Side-chain edits to a nanobody modelled against Alba

The target is the DNA/RNA-binding protein Alba from a Thermoprotei archaeon.

Target sequence: MESGNTVYIGKKPIIKYILACITLFHEGLNKITIKARGRSIERAINVVESLRKYYMSDIKVHDVRLGSEIVRSINGEPRRVSTITIYLIRNST

Starting nanobody, numbered sequentially rather than by an antibody scheme: QVQLVESGGGLVQAGGSLRLSCAASGSISRFLITGWYRQAPGKERELVAAIVNGRIPLYADSVKGRFTISRDNAKNTVYLQMNSLKPEDTAVYYCNFAERFNLDDEDLPGTYWGKGTPVTVSS

Computed backbone of the complex, before any changes:
């Protein structure tokens, strides 16, 4: 899912999230946010590392926030799901 | 309004090479994304390689180092050079040109697909 300056990492192939990030920066954004939870957290780290290492070396990780949120299962029981938010900035003119 | 014609597919032995071409009926300069997808039987269509704004190539992990995407604006053509082919590369390959990109909808207005060119890699 992609909304404004935020890319939500889910089950799509990693290359699609990398493409989304590149297009957002190319369209003129200087800051974007990467969000993921649960099993998608490792994938989010992979997206960020691949983006910076192979495609856009002028991108820096500005901040990383770790957390959790409570979601409810079908039967109403609460579960805690880990979250990550990664703030990316472009060092450019 | 834009027609895409793929060529270069076929049967090849593992370790071999093929070069796919996608010729557009008009200028490709307006497309933000020009690239290739593939779909194997029983699997979802997956992005293989793309060029963003005619300048930034990107590749699926499964093809990095073996495939090279390029484009020729004068010929309105995008190429996919496929080297060191493996049986798992067997699929129908589709070229895709898009004026914009959205993660949740790959068929936005301004998005064009070729009819596909089959590639079979035998062991």
């Amino acid at each position: 899912m992609e909304s404004g300056n935020t890319v939500y990492i889910g089950k799509k192939p990693i290359i699609k999230y990398i493409l989304a990030c590149i297009t957002l920066f190319h369209e003129g954004l200087n800051k974007i946010t990467i969000k993921a939870r649960g099993r998608s957290i490792e994938r989010a780290i992979n997206v960020v590392e691949s983006l910076r290492k192979y495609y856009m070396s002028d991108i820096k990780v500005h901040d990383v926030r770790l957390g959790s949120e409570i979601v409810r299962s079908i039967n109403g029981e609460p579960r805690r799901v880990s979250t990550i938010t990664i703030y990316l900035i472009r060092n450019s003119t | 309004q834009v027609q895409l014609v793929e060529s270069g597919g076929g049967l090849v032995q593992a370790g071999g090479s093929l070069r796919l071409s996608c010729a557009a009926s008009g200028s490709i300069s307006r497309f933000l994304i020009t690239g290739w997808y593939r779909q194997a039987p029983g699997k979802e269509r997956e992005l293989v390689a793309a060029i963003v704004n005619g300048r930034i190539p990107l590749y699926a992990d499964s093809v990095k180092g073996r495939f090279t995407i390029s484009r020729d604006n004068a010929k309105n053509t995008v190429y996919l050079q496929m080297n060191s082919l493996k049986p798992e590369d067997t699929a129908v390959y589709y070229c895709n040109f898009a004026e914009r990109f959205n993660l949740d909808d790959e068929d936005l207005p301004g998005t064009y697909w070729g009819k596909g060119t089959p590639v079979t890699v035998s062991s």

All structures and binding outcomes described here are computed predictions, not measurements.

The first step makes the edit L58S in the starting design, which serves as the reference until a better variant replaces it. Leu58, in the binder's CDR2, rests against the target's Ile15, Leu19 and Tyr55. The result is a large predicted loss. The variant cannot be placed on the target with confidence, probably because a small, polar serine leaves this hydrophobic patch uncovered. Leu58 stays.

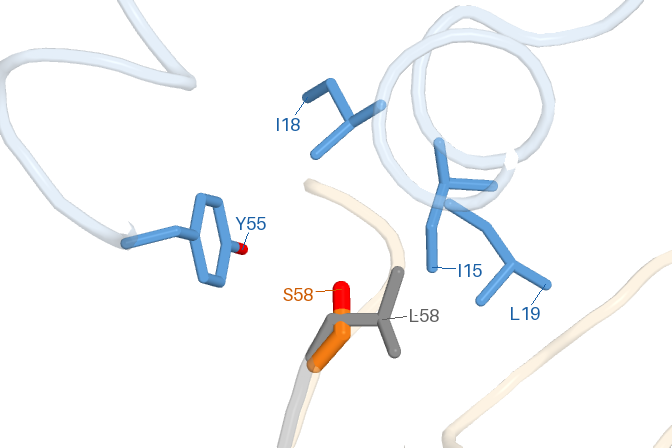
L58S, overlaid on the earlier design's pose near target Ile15, Ile18, Leu19 and Tyr55, with the old side chain gray, the new one orange and target residues blue. The close-ups each come from a single predicted structure, whose polar contacts are dashed; the description keeps to bonds found in a majority of the models.

Next comes F101N in CDR3, where Phe101 lies against Lys16, Leu19 and Ala20 of a target helix. Predicted affinity decreases sharply, and the edit is dropped. Again no reliable binding mode emerges. Asparagine's short amide is likely a poor substitute for a broad ring on this largely nonpolar surface.

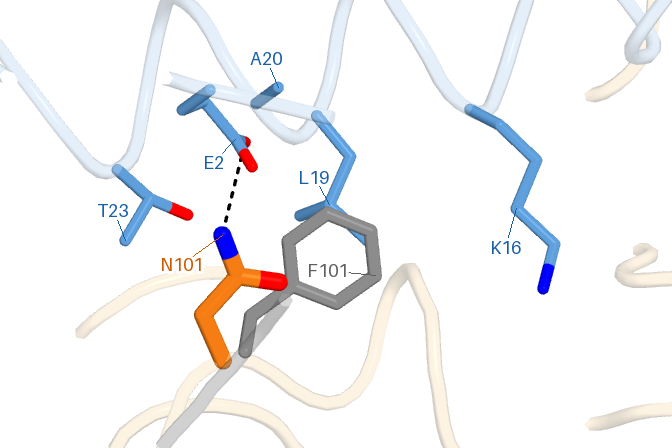
F101N beside target Glu2, Lys16, Leu19, Ala20 and Thr23.

L103E alters a CDR3 leucine that touches the target's Glu2, Lys12, Lys16, Tyr17 and Ala20 and hydrogen-bonds to Lys12 through its backbone. The edit is predicted to impair binding. Glu103 keeps that bond, meets target Met1 and bonds to the Glu2 backbone, but gives up the leucine's packing. Binder Tyr37 and Asp104 also gain polar links to the target lysines, which apparently cannot repay the lost nonpolar contact. The reference is unchanged.

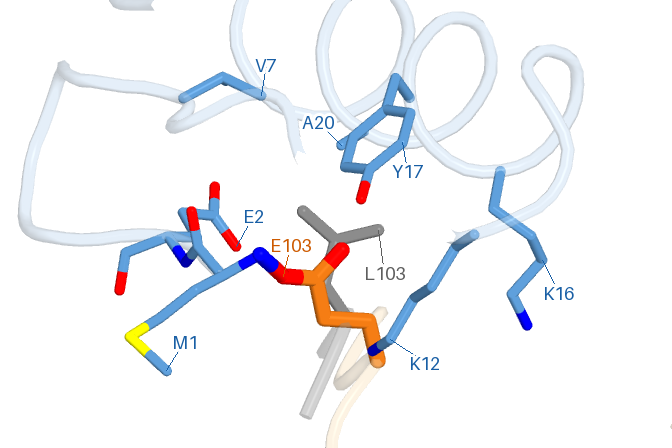
L103E among target Met1, Glu2, Lys12, Lys16, Tyr17 and Ala20.

F101Y adds a hydroxyl to the CDR3 ring that contacts target Lys16, Leu19 and Ala20. This is predicted to improve binding, and the variant becomes the reference. Tyr101 covers target Leu19, Ala20 and Thr23, while binder Asp104 picks up target Met1. Tyrosine may suit the site because it preserves aromatic packing while offering a polar edge near the threonine.

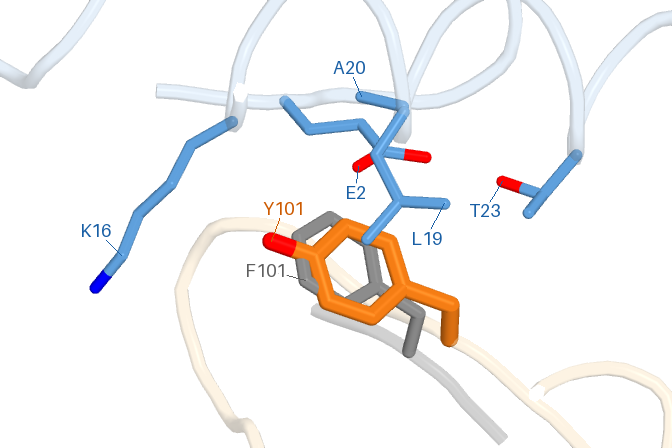
F101Y with target Lys16, Leu19, Ala20 and Thr23.

L103I moves the branch point of Leu103, which now contacts target Met1, Glu2, Lys12, Lys16, Tyr17 and Ala20, with a backbone hydrogen bond to Glu2. The edit is predicted to be neutral and is not adopted. Ile103 retains everything except the Ala20 contact, suggesting that hydrophobic bulk matters more here than exact shape.

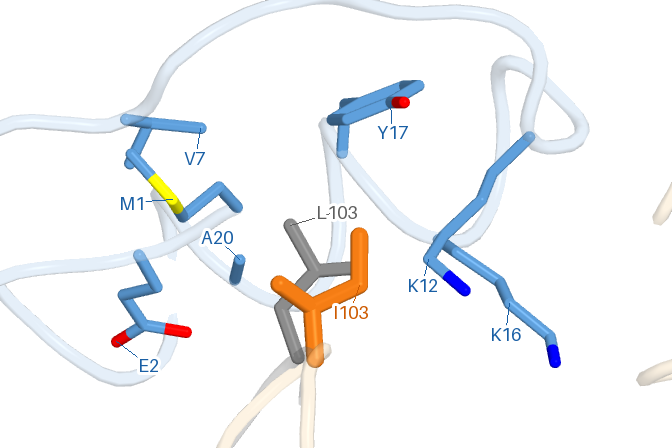
L103I surrounded by target Met1, Glu2, Lys12, Lys16, Tyr17 and Ala20.

In CDR2, N53T replaces an asparagine that leans on the target's His26. The outcome is a predicted gain, so Thr53 joins Tyr101 in the reference. The threonine only grazes His26. Nearby, binder Ile56 leaves target Ile22, and binder Arg55 settles against target Met56, close to the like charge of target Arg90. The loop may sit more favorably overall, but these mixed changes do not clearly explain the gain.

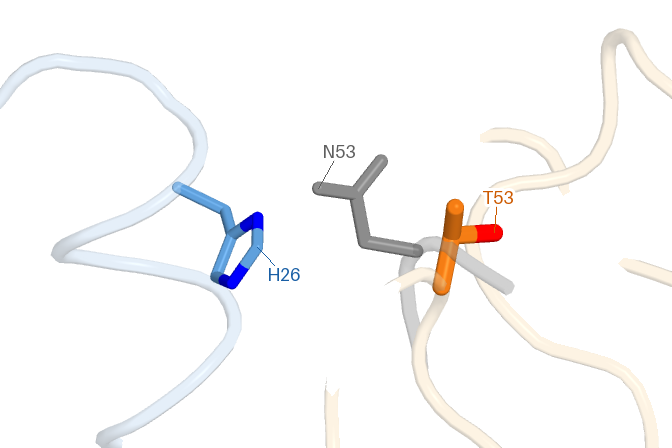
N53T next to target His26.

Y59G+R100K changes two peripheral residues: Tyr59 in CDR2 brushes target Ile15 and Tyr55, and Arg100 in CDR3 just reaches target Glu27. Predicted affinity is essentially unchanged, and neither edit is kept. Gly59 has only marginal contact with Ile15, and Lys100 finds no lasting partner. Other contacts come and go, perhaps cancelling out, and neither original side chain appears central to the interface.

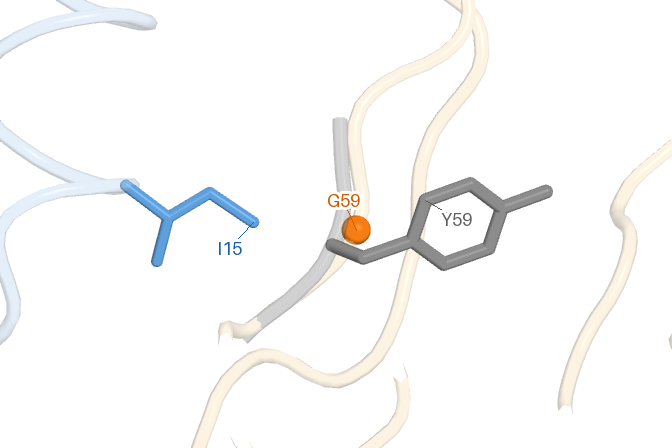
Y59G near target Ile15.

L58A shortens the CDR2 leucine, which in the current reference nestles among target Ile15, Ile18, Leu19, Ile22 and Tyr55. It is predicted to diminish binding, so leucine remains. Ala58 reaches only Ile15 and Tyr55, although binder Ala50 and Val52 gain contacts with target Leu19 and Thr23, respectively. Taken with the serine result, this suggests that the patch needs a side chain large enough to span it, as well as a nonpolar one.

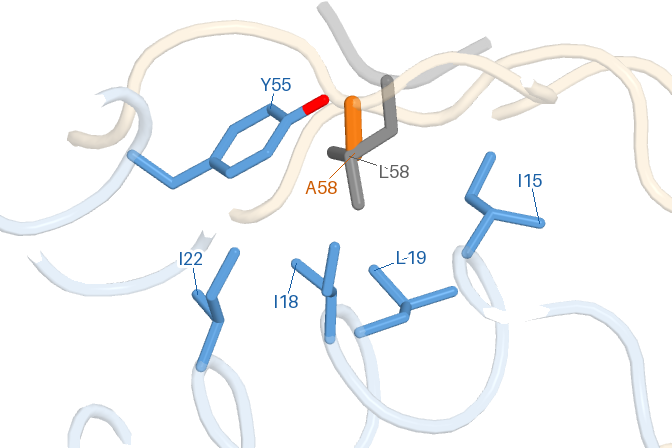
L58A facing target Ile15, Ile18, Leu19, Ile22 and Tyr55.

The next step, E106Y, concerns a CDR3 glutamate that forms a salt bridge with the target's Lys16. The edit is predicted to be deleterious and is set aside. Tyr106 still hydrogen-bonds to Lys16, but a neutral side chain probably holds the lysine's positive charge less well than a carboxylate does.

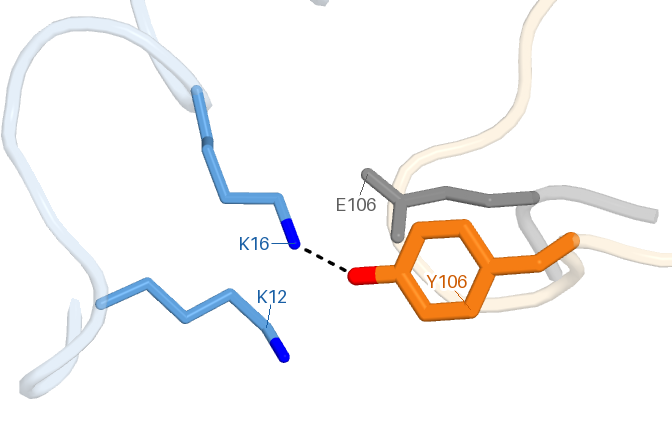
E106Y with target Lys12 and Lys16.

T53K puts a long, positive side chain where the CDR2 threonine skims target His26. There is no appreciable predicted gain or loss, and Thr53 stays. Lys53 makes equally faint contact with the histidine, so this position likely has room for quite different side chains.

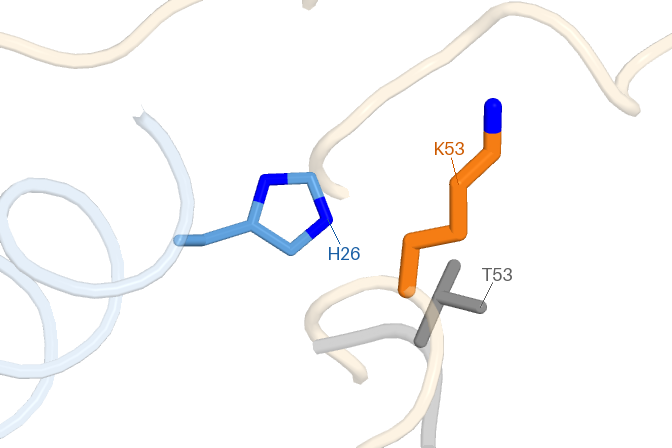
T53K alongside target His26.

L103G removes the CDR3 side chain that lies against target Glu2, Lys16, Tyr17 and Ala20, at a residue whose backbone bonds to Glu2. A large predicted loss follows, and the reference stands. Gly103 makes no persistent contact, and binder Asp104 trades its bond to the Glu2 backbone for a salt bridge with target Lys12. Glycine plausibly both empties the site and loosens the loop.

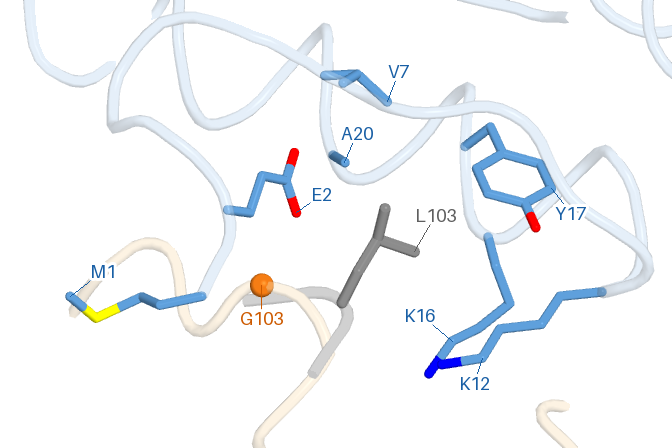
L103G amid target Glu2, Lys12, Lys16, Tyr17 and Ala20.

P57I+N102P takes a proline out of CDR2 and puts one into CDR3. Pro57 has only glancing contact with target Tyr55, while Asn102 rests on target Glu2. The pair is predicted to impair binding severely and is discarded. With no dependable model of the complex, there are no new contacts to read. Proline restricts the backbone, so either edit could disturb its loop, and their effects cannot be separated.

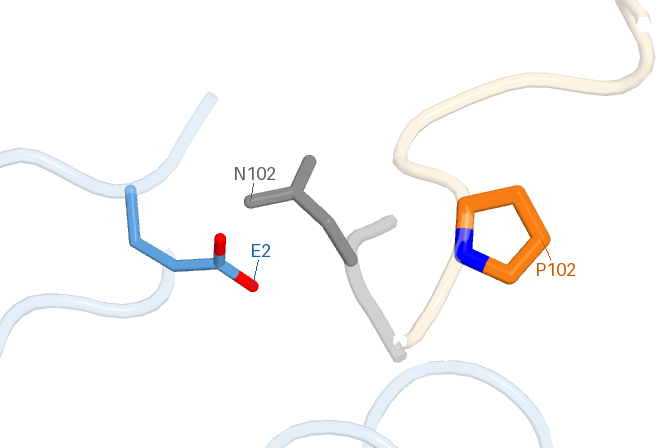
N102P beside target Glu2.

I56P+P57L shifts the CDR2 proline back by one position. Beforehand, Ile56 sits against target Tyr54 and Tyr55, and Pro57 lightly touches Tyr55. Predicted affinity decreases, so neither edit is carried forward. Pro56 keeps only Tyr55, Leu57 scarcely reaches it, and binder Leu58 loses target Ile18. Reduced coverage of the hydrophobic surface is a likely cause, though either edit could be responsible.

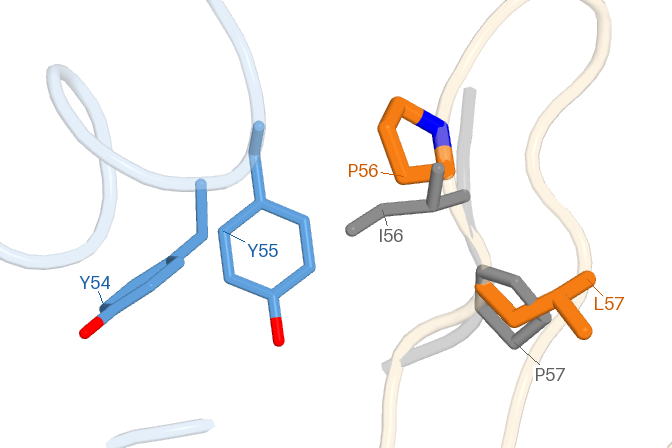
I56P+P57L with target Tyr54 and Tyr55.

N102H+D105N edits CDR3 at Asn102, which contacts target Glu2, and Asp105, which has no stable partner on the target. Together they are predicted to boost binding, and both enter the reference. His102 keeps the Glu2 contact and adds a hydrogen bond to its backbone, while Asn105 remains unengaged. The new bond may secure the target's N-terminus, but removing a negative charge from an acidic loop could also help, so the credit belongs to the pair.

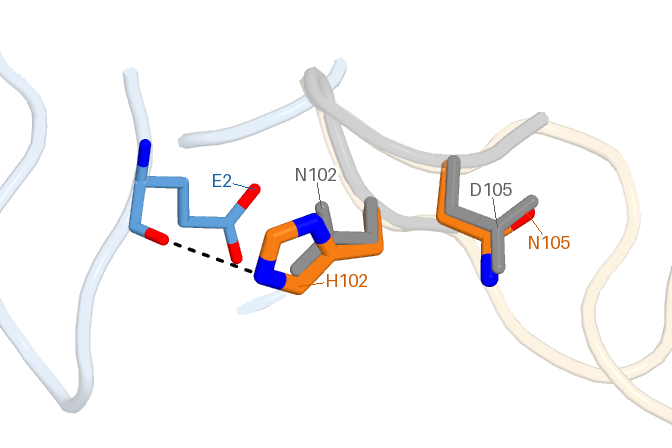
N102H+D105N shown with target Glu2.

Y101N+D104N also lies within CDR3. Tyr101 covers target Leu19, Ala20 and Thr23, while Asp104 touches target Met1 and hydrogen-bonds to the Glu2 backbone. The combination is predicted to be strongly deleterious and is not kept. Asn101 loses Leu19, Asn104 merely brushes target Lys12, and binder His102 and Leu103 both lose their hydrogen bonds to Glu2. Removing the ring probably matters, as with F101N, but the edit at 104 may contribute too.

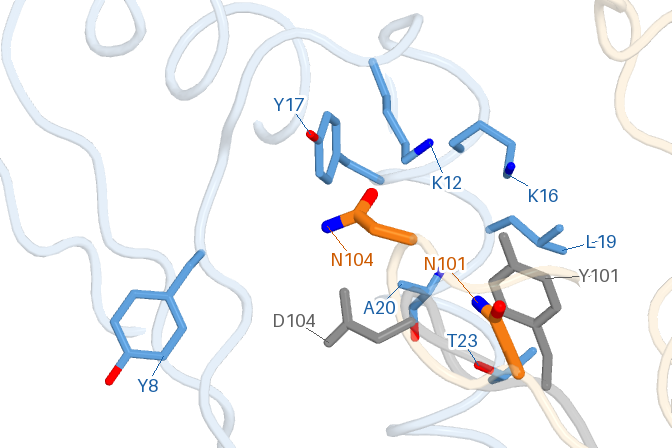
Y101N+D104N near target Lys12, Lys16, Tyr17, Leu19, Ala20 and Thr23.

D104S changes only the aspartate, with its contact to target Met1 and its bond to the Glu2 backbone. This gives a predicted loss, and Asp104 is retained. Ser104 has no consistent contact with the target, and binder His102 loses its own bond to Glu2. The aspartate seems to support a shared network that the shorter serine cannot maintain.

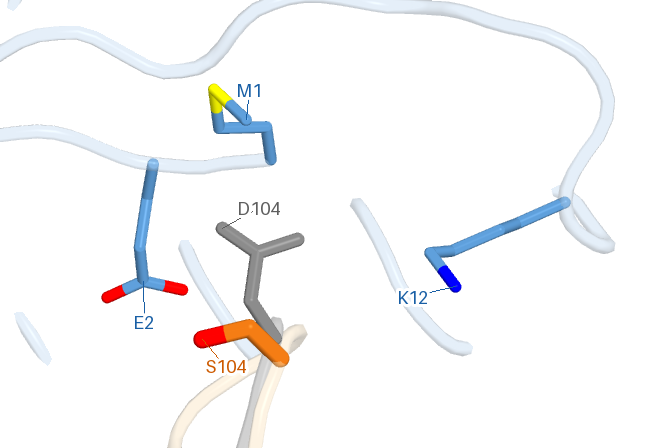
D104S with target Met1, Glu2 and Lys12.

In CDR1, L32V trims a leucine that meets target Thr23 and His26. Predicted affinity holds about level, leaving the reference as it is. Val32 touches only His26, while binder Arg100 forms a salt bridge with target Glu27. Either the Thr23 contact is worth little or the new charge pair offsets it.

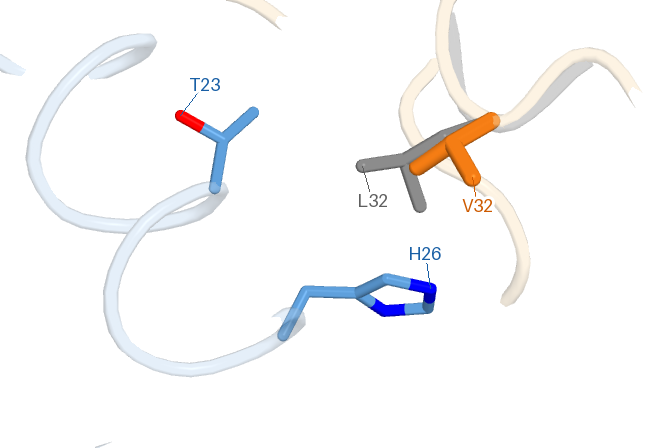
L32V next to target Thr23 and His26.

D104F places an aromatic ring at the CDR3 position where aspartate engages target Met1 and the Glu2 backbone. The edit is predicted to diminish binding and is dropped. Phe104 lies against target Met1 and Lys12, but its ring cannot make the hydrogen bond. Binder His102 again loses its bond to Glu2, and Leu103 parts from Met1. Added packing appears to be no replacement for the polar network.

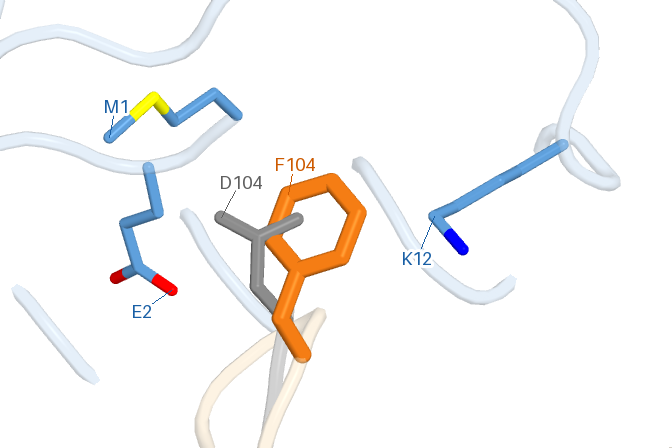
D104F among target Met1, Glu2 and Lys12.

V52I adds one carbon to a CDR2 valine that contacts target Ile22 and His26. It is predicted to impair binding, so Val52 stays. Ile52 touches target Leu19 and Ile22 but not His26, and binder Arg55 gains a bond to the backbone of target Tyr55. Binder Leu58, however, loses Ile22, which hints that the larger residue crowds its neighbor on their shared patch.

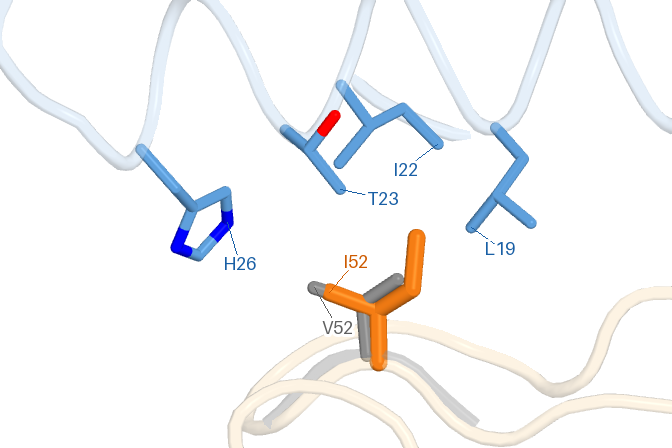
V52I facing target Leu19, Ile22, Thr23 and His26.

The best design overall is N53T+F101Y+N102H+D105N, with a large predicted gain over the starting nanobody and a confidently modelled interface.

Final sequence: QVQLVESGGGLVQAGGSLRLSCAASGSISRFLITGWYRQAPGKERELVAAIVTGRIPLYADSVKGRFTISRDNAKNTVYLQMNSLKPEDTAVYYCNFAERYHLDNEDLPGTYWGKGTPVTVSS

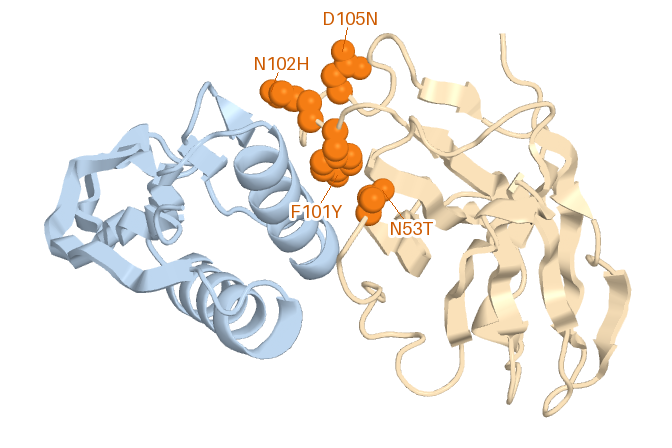
The whole final complex, with the target pale blue, the binder pale orange and the side chains of N53T+F101Y+N102H+D105N as orange spheres.

Against this target, the predictions favor a binder that covers the nonpolar helical face formed by Ile15, Ile18, Leu19, Ala20 and Ile22, together with nearby Tyr55. Binder positions 58, 101 and 103 appear to carry the interface. Position 58 does best with leucine's hydrophobic reach, 101 with an aromatic ring, preferably tyrosine, and 103 with a bulky aliphatic side chain, either leucine or isoleucine. Beside them, valine is preferred to isoleucine at 52.

Around this core, the predictions favor specific polar partners: binder Glu106 for the charge of target Lys16, and binder Asp104 for the backbone of target Glu2. His102 bonds to that same backbone and is favored in combination with Asn105. At the rim there is more freedom, with threonine or lysine serving at 53, and both L32V and Y59G+R100K tolerated. The changes to avoid are small side chains at 58, asparagine at 101, glycine or glutamate at 103, and giving up the carboxylates at 104 and 106. Proline rearrangements in the binding loops also call for caution, since both paired edits involving them bring predicted losses.